# Reading the interface between a minibinder and a decarboxylase

The target is 4-carboxymuconolactone decarboxylase from Deinococci, possibly a single domain of it. Its site is mostly helical and mixes aliphatic and aromatic side chains with charged ones.

Target sequence: MSESDARTVLWGRQRERIEDRLRDLDPDLARYVLEFAYGEVYERPGLDLKTKELLACVMLMSLGNPDELKTHLRGALRAGASEEELRETLLFAIPYLGFPRVVGAMQALRELLEARKKER

The first running best is a two-helix minibinder of 66 residues: SREEEKERQIKALVFEFVLELFYLLDRILEAAGPAGNDESPAAQAVLGELDASMEEYARRFRAIRA

All structures here come from modelling, and every effect on binding is computed from them rather than measured.

## Round 1

Does mutating the binder's leucine 50 to phenylalanine and glutamate 55 to aspartate leave binding unchanged? No, predicted binding goes down. Leu50 rests against target Ile18, while Glu55 pairs with target Arg21 and touches target Leu25. The variant cannot be placed reliably, so a crowding ring or an acid that falls short are only guesses.

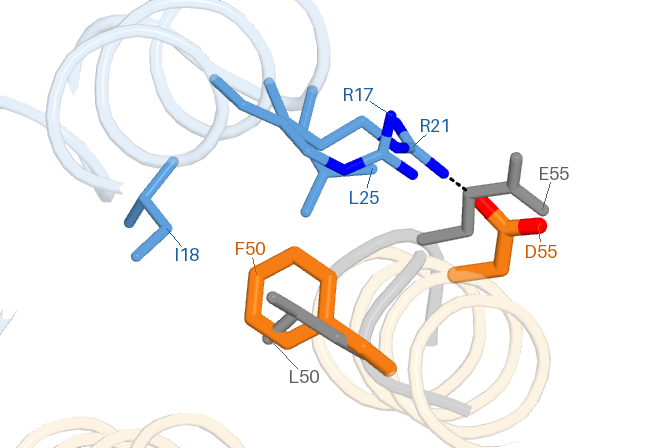
Leucine 50 to phenylalanine and glutamate 55 to aspartate, old side chains gray and new orange, with target Arg17, Ile18, Arg21 and Leu25 in blue. Each close-up shows one of several predicted models, with close polar atoms joined by dashes; the description keeps to bonds found in a majority of the models.

## Round 2

Could glutamate 20 to glutamine and aspartate 38 to asparagine cost the binder some grip? No, the modelled grip stays much as before. Binder position 20 hardly engages the target either way. Asn38 gives up a salt bridge to target Arg13 and a hydrogen bond to target Gln14, but the binder's Gly36 backbone now bonds to that arginine, perhaps compensating.

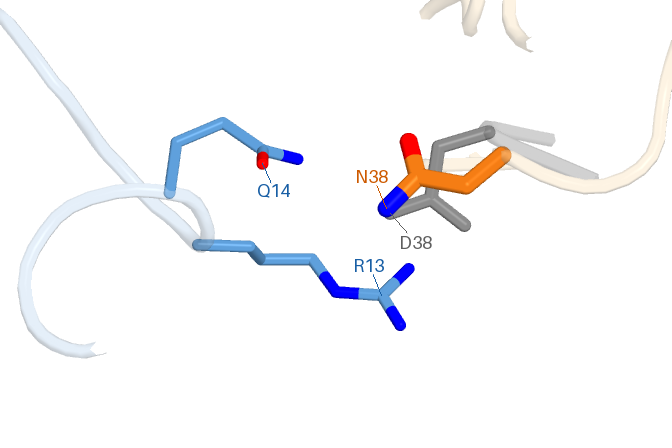
Aspartate 38 to asparagine, with target Arg13 and Gln14.

## Round 3

Does phenylalanine 61 to methionine compromise recognition of the target? Yes, predicted recognition suffers. The ring lies against target Asp26, Asp28, Leu29 and Tyr32, a patch that a flexible chain may cover poorly. With no dependable pose for the variant, that remains an inference.

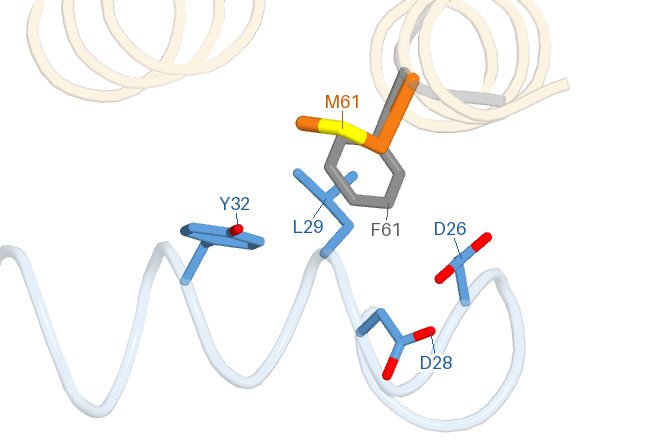
Phenylalanine 61 to methionine, laid onto the earlier pose, with target Asp26, Asp28, Leu29 and Tyr32.

## Round 4

If the binder carried phenylalanine 17 to leucine and leucine 47 to isoleucine, would binding get stronger? Yes, it is predicted to, and this becomes the running best. Phe17 contacts target Leu22, Leu29 and Val33, of which Leu17 keeps only Leu29. Binder position 47 grazes target Gln14 and Arg17 before and after. These contacts do not explain the gain.

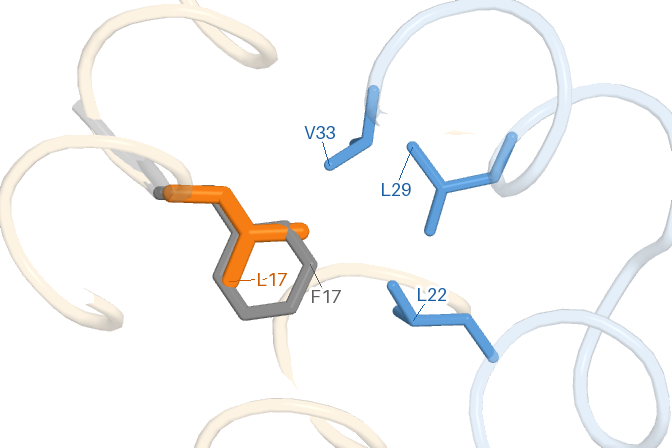
Phenylalanine 17 to leucine, with target Leu22, Leu29 and Val33.

## Round 5

Weaker or stronger: the binder with leucine 25 to isoleucine and isoleucine 47 to glutamate? Far stronger in the prediction, and both mutations carry forward. Ile25 retains the contacts with target Trp11, Gln14 and Ile18. Glu47 turns glancing contacts into a hydrogen bond to target Gln14 and packing against target Arg17, plausible partners for an acid.

Elsewhere, binder Glu7, Lys11 and Phe15 settle against target Tyr32, Phe36 and Ala37, respectively. Neither mutation can take the credit alone.

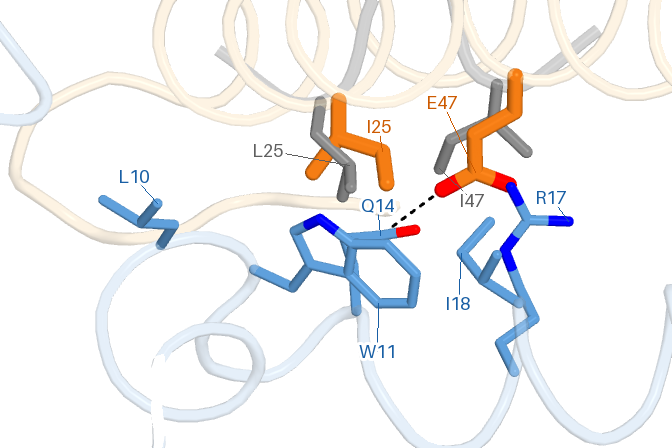
Leucine 25 to isoleucine and isoleucine 47 to glutamate, with target Trp11, Gln14, Arg17 and Ile18.

## Round 6

Does phenylalanine 22 to glutamine leave binding unchanged? No, computed binding goes up, giving a new running best. The ring sits among target Leu10, Tyr38, Tyr42 and His72, whereas glutamine hydrogen-bonds to target Tyr38 and His72. Tyrosine and histidine are polar as well as aromatic, so an amide may satisfy groups that phenylalanine merely covers.

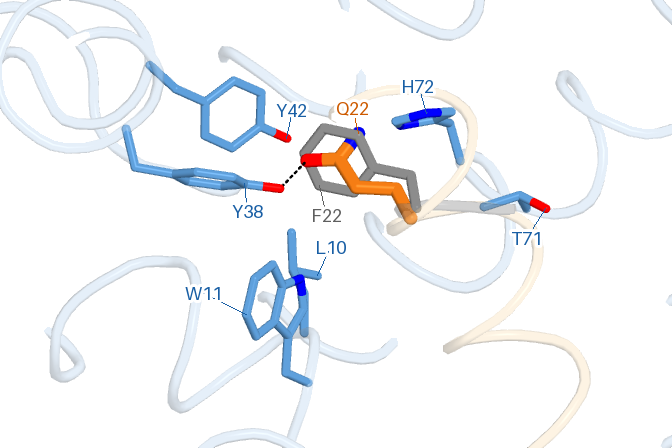
Phenylalanine 22 to glutamine, with target Leu10, Tyr38, Tyr42 and His72.

## Round 7

Could leucine 29 to isoleucine loosen the binder's grip? No, the expected grip is about the same, so leucine stays. Both isomers only brush the target around its Leu10, Trp11 and Arg78, which probably leaves little for a change in branching to affect.

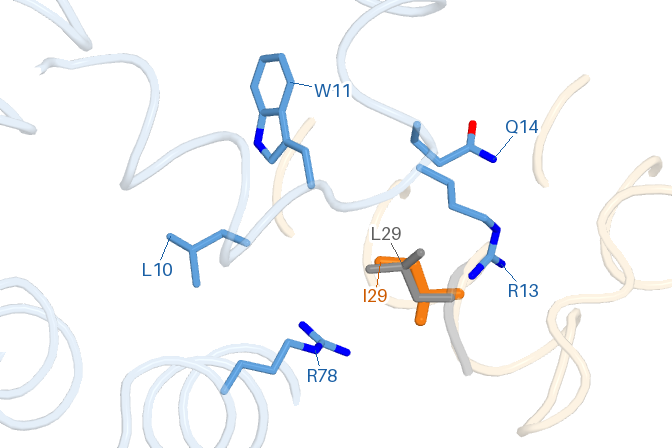
Leucine 29 to isoleucine, with target Leu10, Trp11, Arg13, Gln14 and Arg78.

## Round 8

Do leucine 29 to phenylalanine and glutamate 30 to methionine compromise recognition? No, modelled recognition is essentially unaffected, and neither is kept. Phe29 makes fuller contact with target Trp11, Arg13, Gln14 and Arg78, while Met30 forfeits salt bridges to target Arg74 and Arg78. Added packing may offset the lost charge pairing.

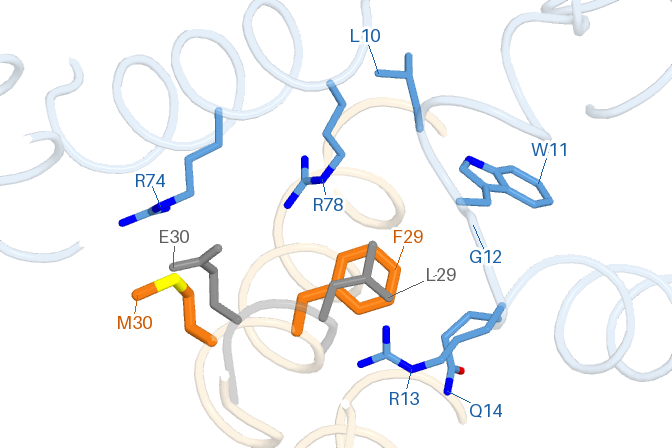
Leucine 29 to phenylalanine and glutamate 30 to methionine, with target Trp11, Arg13, Gln14, Arg74 and Arg78.

## Round 9

If the binder carried glutamate 55 to lysine, would it bind more strongly? No, predicted binding stays about level, and glutamate remains. The salt bridge with target Arg21 gives way to neighbouring positive charges. Binder Asp51 switches from target Arg17 to Arg21, however, possibly softening the repulsion.

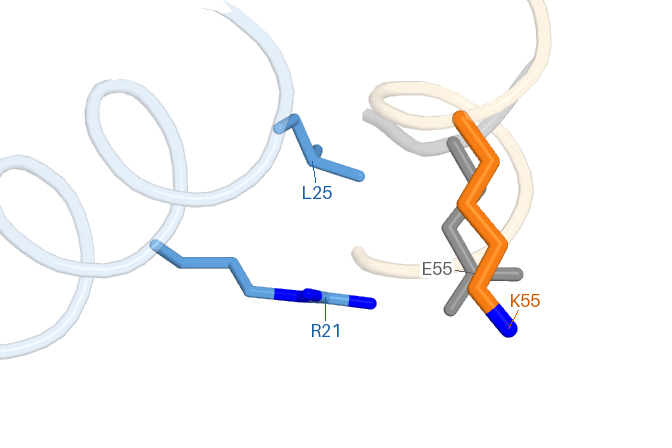
Glutamate 55 to lysine, with target Arg21 and Leu25.

## Round 10

Weaker or stronger: the binder with lysine 11 to methionine and leucine 29 to phenylalanine? Weaker, as computed. Met11 keeps target Phe36 and adds target Tyr32, and Phe29 again presses where leucine only brushes. Yet binder Glu7 loses its hydrogen bond and packing with target Tyr32, and binder Met54 leaves target Ile18. These losses may outweigh the gains, though neither mutation is tested alone.

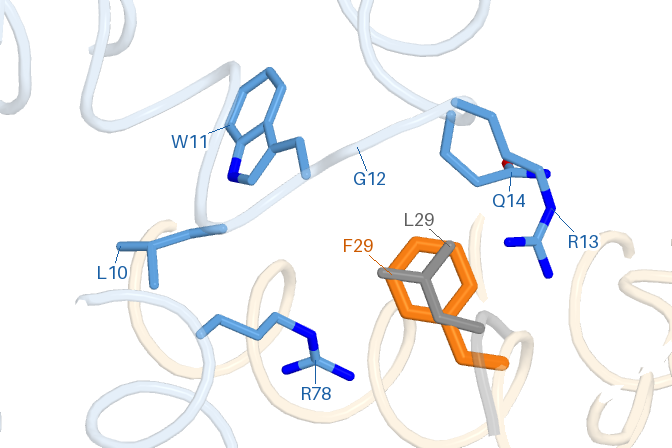
Leucine 29 to phenylalanine, with target Trp11, Arg13, Gln14 and Arg78.

## Round 11

Does alanine 58 to threonine leave binding unchanged? Yes, predicted binding hardly moves, and the running best stands. Alanine skims target Leu25 and Leu29. The larger threonine leans on target Leu25, but binder Glu55 loses its contact there, which suggests an even trade.

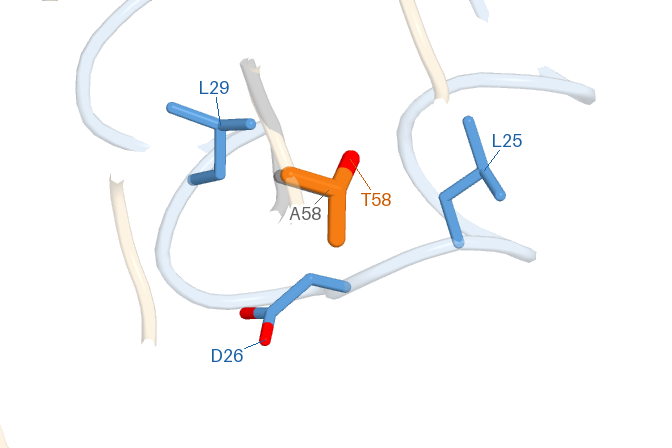
Alanine 58 to threonine, with target Leu25, Asp26 and Leu29.

## Round 12

Could aspartate 26 to glutamine cost the binder some grip? Yes, the modelled grip loosens greatly. Binder Asp26 hydrogen-bonds to target Thr71 and forms salt bridges with target Arg74 and Arg78. Glutamine still touches the threonine and bonds to the backbone of target Leu10, but both bridges vanish. A neutral amide apparently cannot replace the charge.

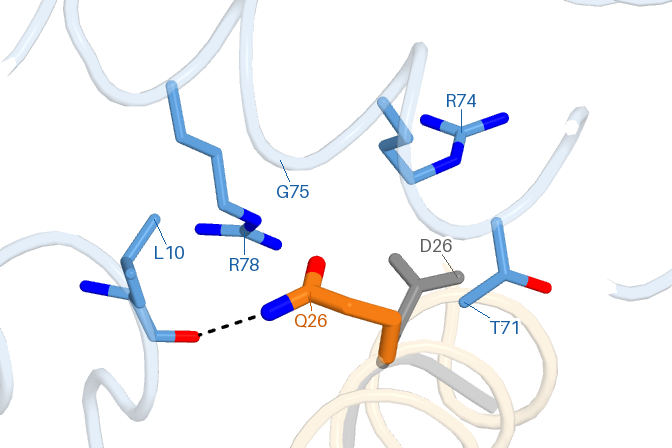
Aspartate 26 to glutamine, with target Leu10, Thr71, Arg74 and Arg78.

## Round 13

Do aspartate 26 to alanine and arginine 62 to alanine compromise recognition? Yes, predicted recognition suffers severely. Ala26 loses both arginine bridges and scarcely reaches target Thr71. Ala62 loses a salt bridge to the target's own Asp26 and a hydrogen bond to the backbone of target Leu25. The result fits a need for the binder's acid, but leaves the share of binder Arg62 unknown.

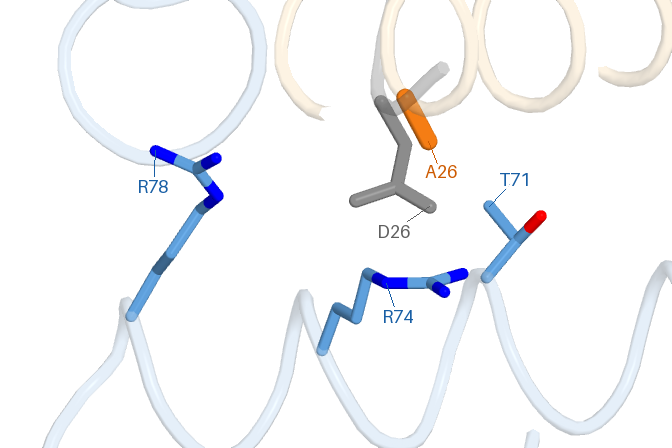
Aspartate 26 to alanine, with target Thr71, Arg74 and Arg78.

## Round 14

If the binder carried alanine 58 to valine, would binding get stronger? No, it is expected to stay about the same, so alanine remains. Valine extends alanine's light touch into packing against target Leu25 and Asp26, while binder Met54 loses target Ile18. As with threonine, extra bulk seems tolerated but unrewarded.

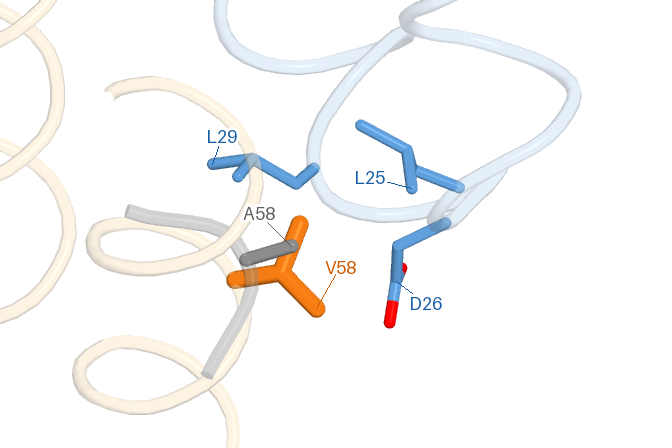
Alanine 58 to valine, with target Leu25, Asp26 and Leu29.

## Round 15

Weaker or stronger: the binder with phenylalanine 15 to methionine and leucine 29 to aspartate? Weaker, by prediction. Met15 keeps target Phe36 and Ala37 but loses target Val41. Asp29 gains salt bridges to target Arg13 and Arg78, while binder Asp26 loses its bridge to the latter and binder Gln22 its bond to target His72. Thinner packing or competition between the acids could be responsible.

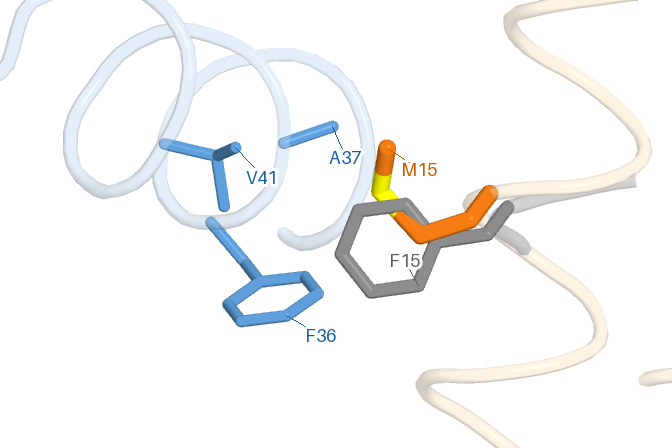
Phenylalanine 15 to methionine, with target Phe36, Ala37 and Val41.

## Round 16

Do glutamate 47 to lysine and glutamate 55 to methionine leave binding unchanged? Yes, computed binding is about the same, and neither is kept. Lys47 still lies against target Arg17 despite their like charges, and Met55 keeps target Leu25 without bridging to target Arg21. Binder Asp51 again switches to target Arg21, perhaps compensating. Neither glutamate appears essential.

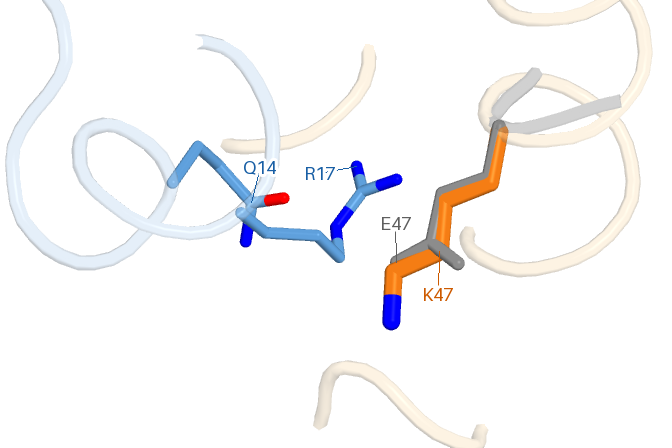
Glutamate 47 to lysine, with target Gln14 and Arg17.

## What the target asks of a binder

The best design overall comes from round 6 and is predicted to bind far better than the start. It carries Leu17, Gln22, Ile25 and Glu47.

Final sequence: SREEEKERQIKALVFELVLELQYLIDRILEAAGPAGNDESPAAQAVEGELDASMEEYARRFRAIRA

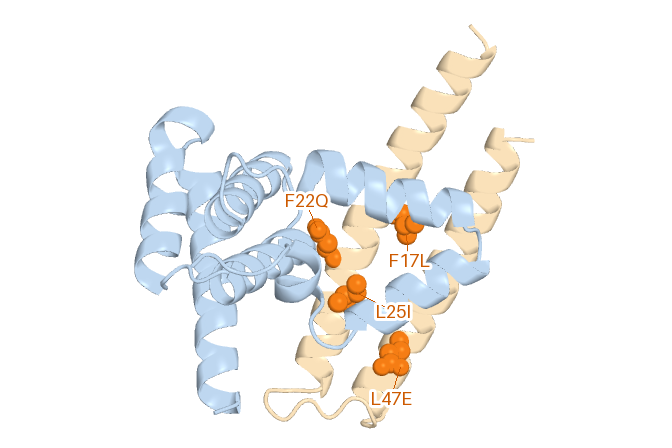
The final complex, target pale blue and binder pale orange, with side chains that differ from the start as orange spheres.

On the binder's first helix, the predictions favor aspartate at 26, facing target Thr71, Arg74 and Arg78, and a hydrogen-bonding glutamine at 22, facing target Tyr38 and His72. On the second, they favor phenylalanine over methionine at 61, against target Leu29 and Tyr32. Hydrophobic Phe15, Leu17, Ile25 and Leu50 also belong to the preferred binder, as do Lys11 and Arg62, although their support comes only from paired mutations.

Binder positions 47 and 55 tolerate charge reversal, and 58 accepts modest bulk without predicted benefit. Above all, the predictions argue against removing the acid at binder position 26. They also caution against adding contacts at the expense of existing hydrogen bonds and salt bridges.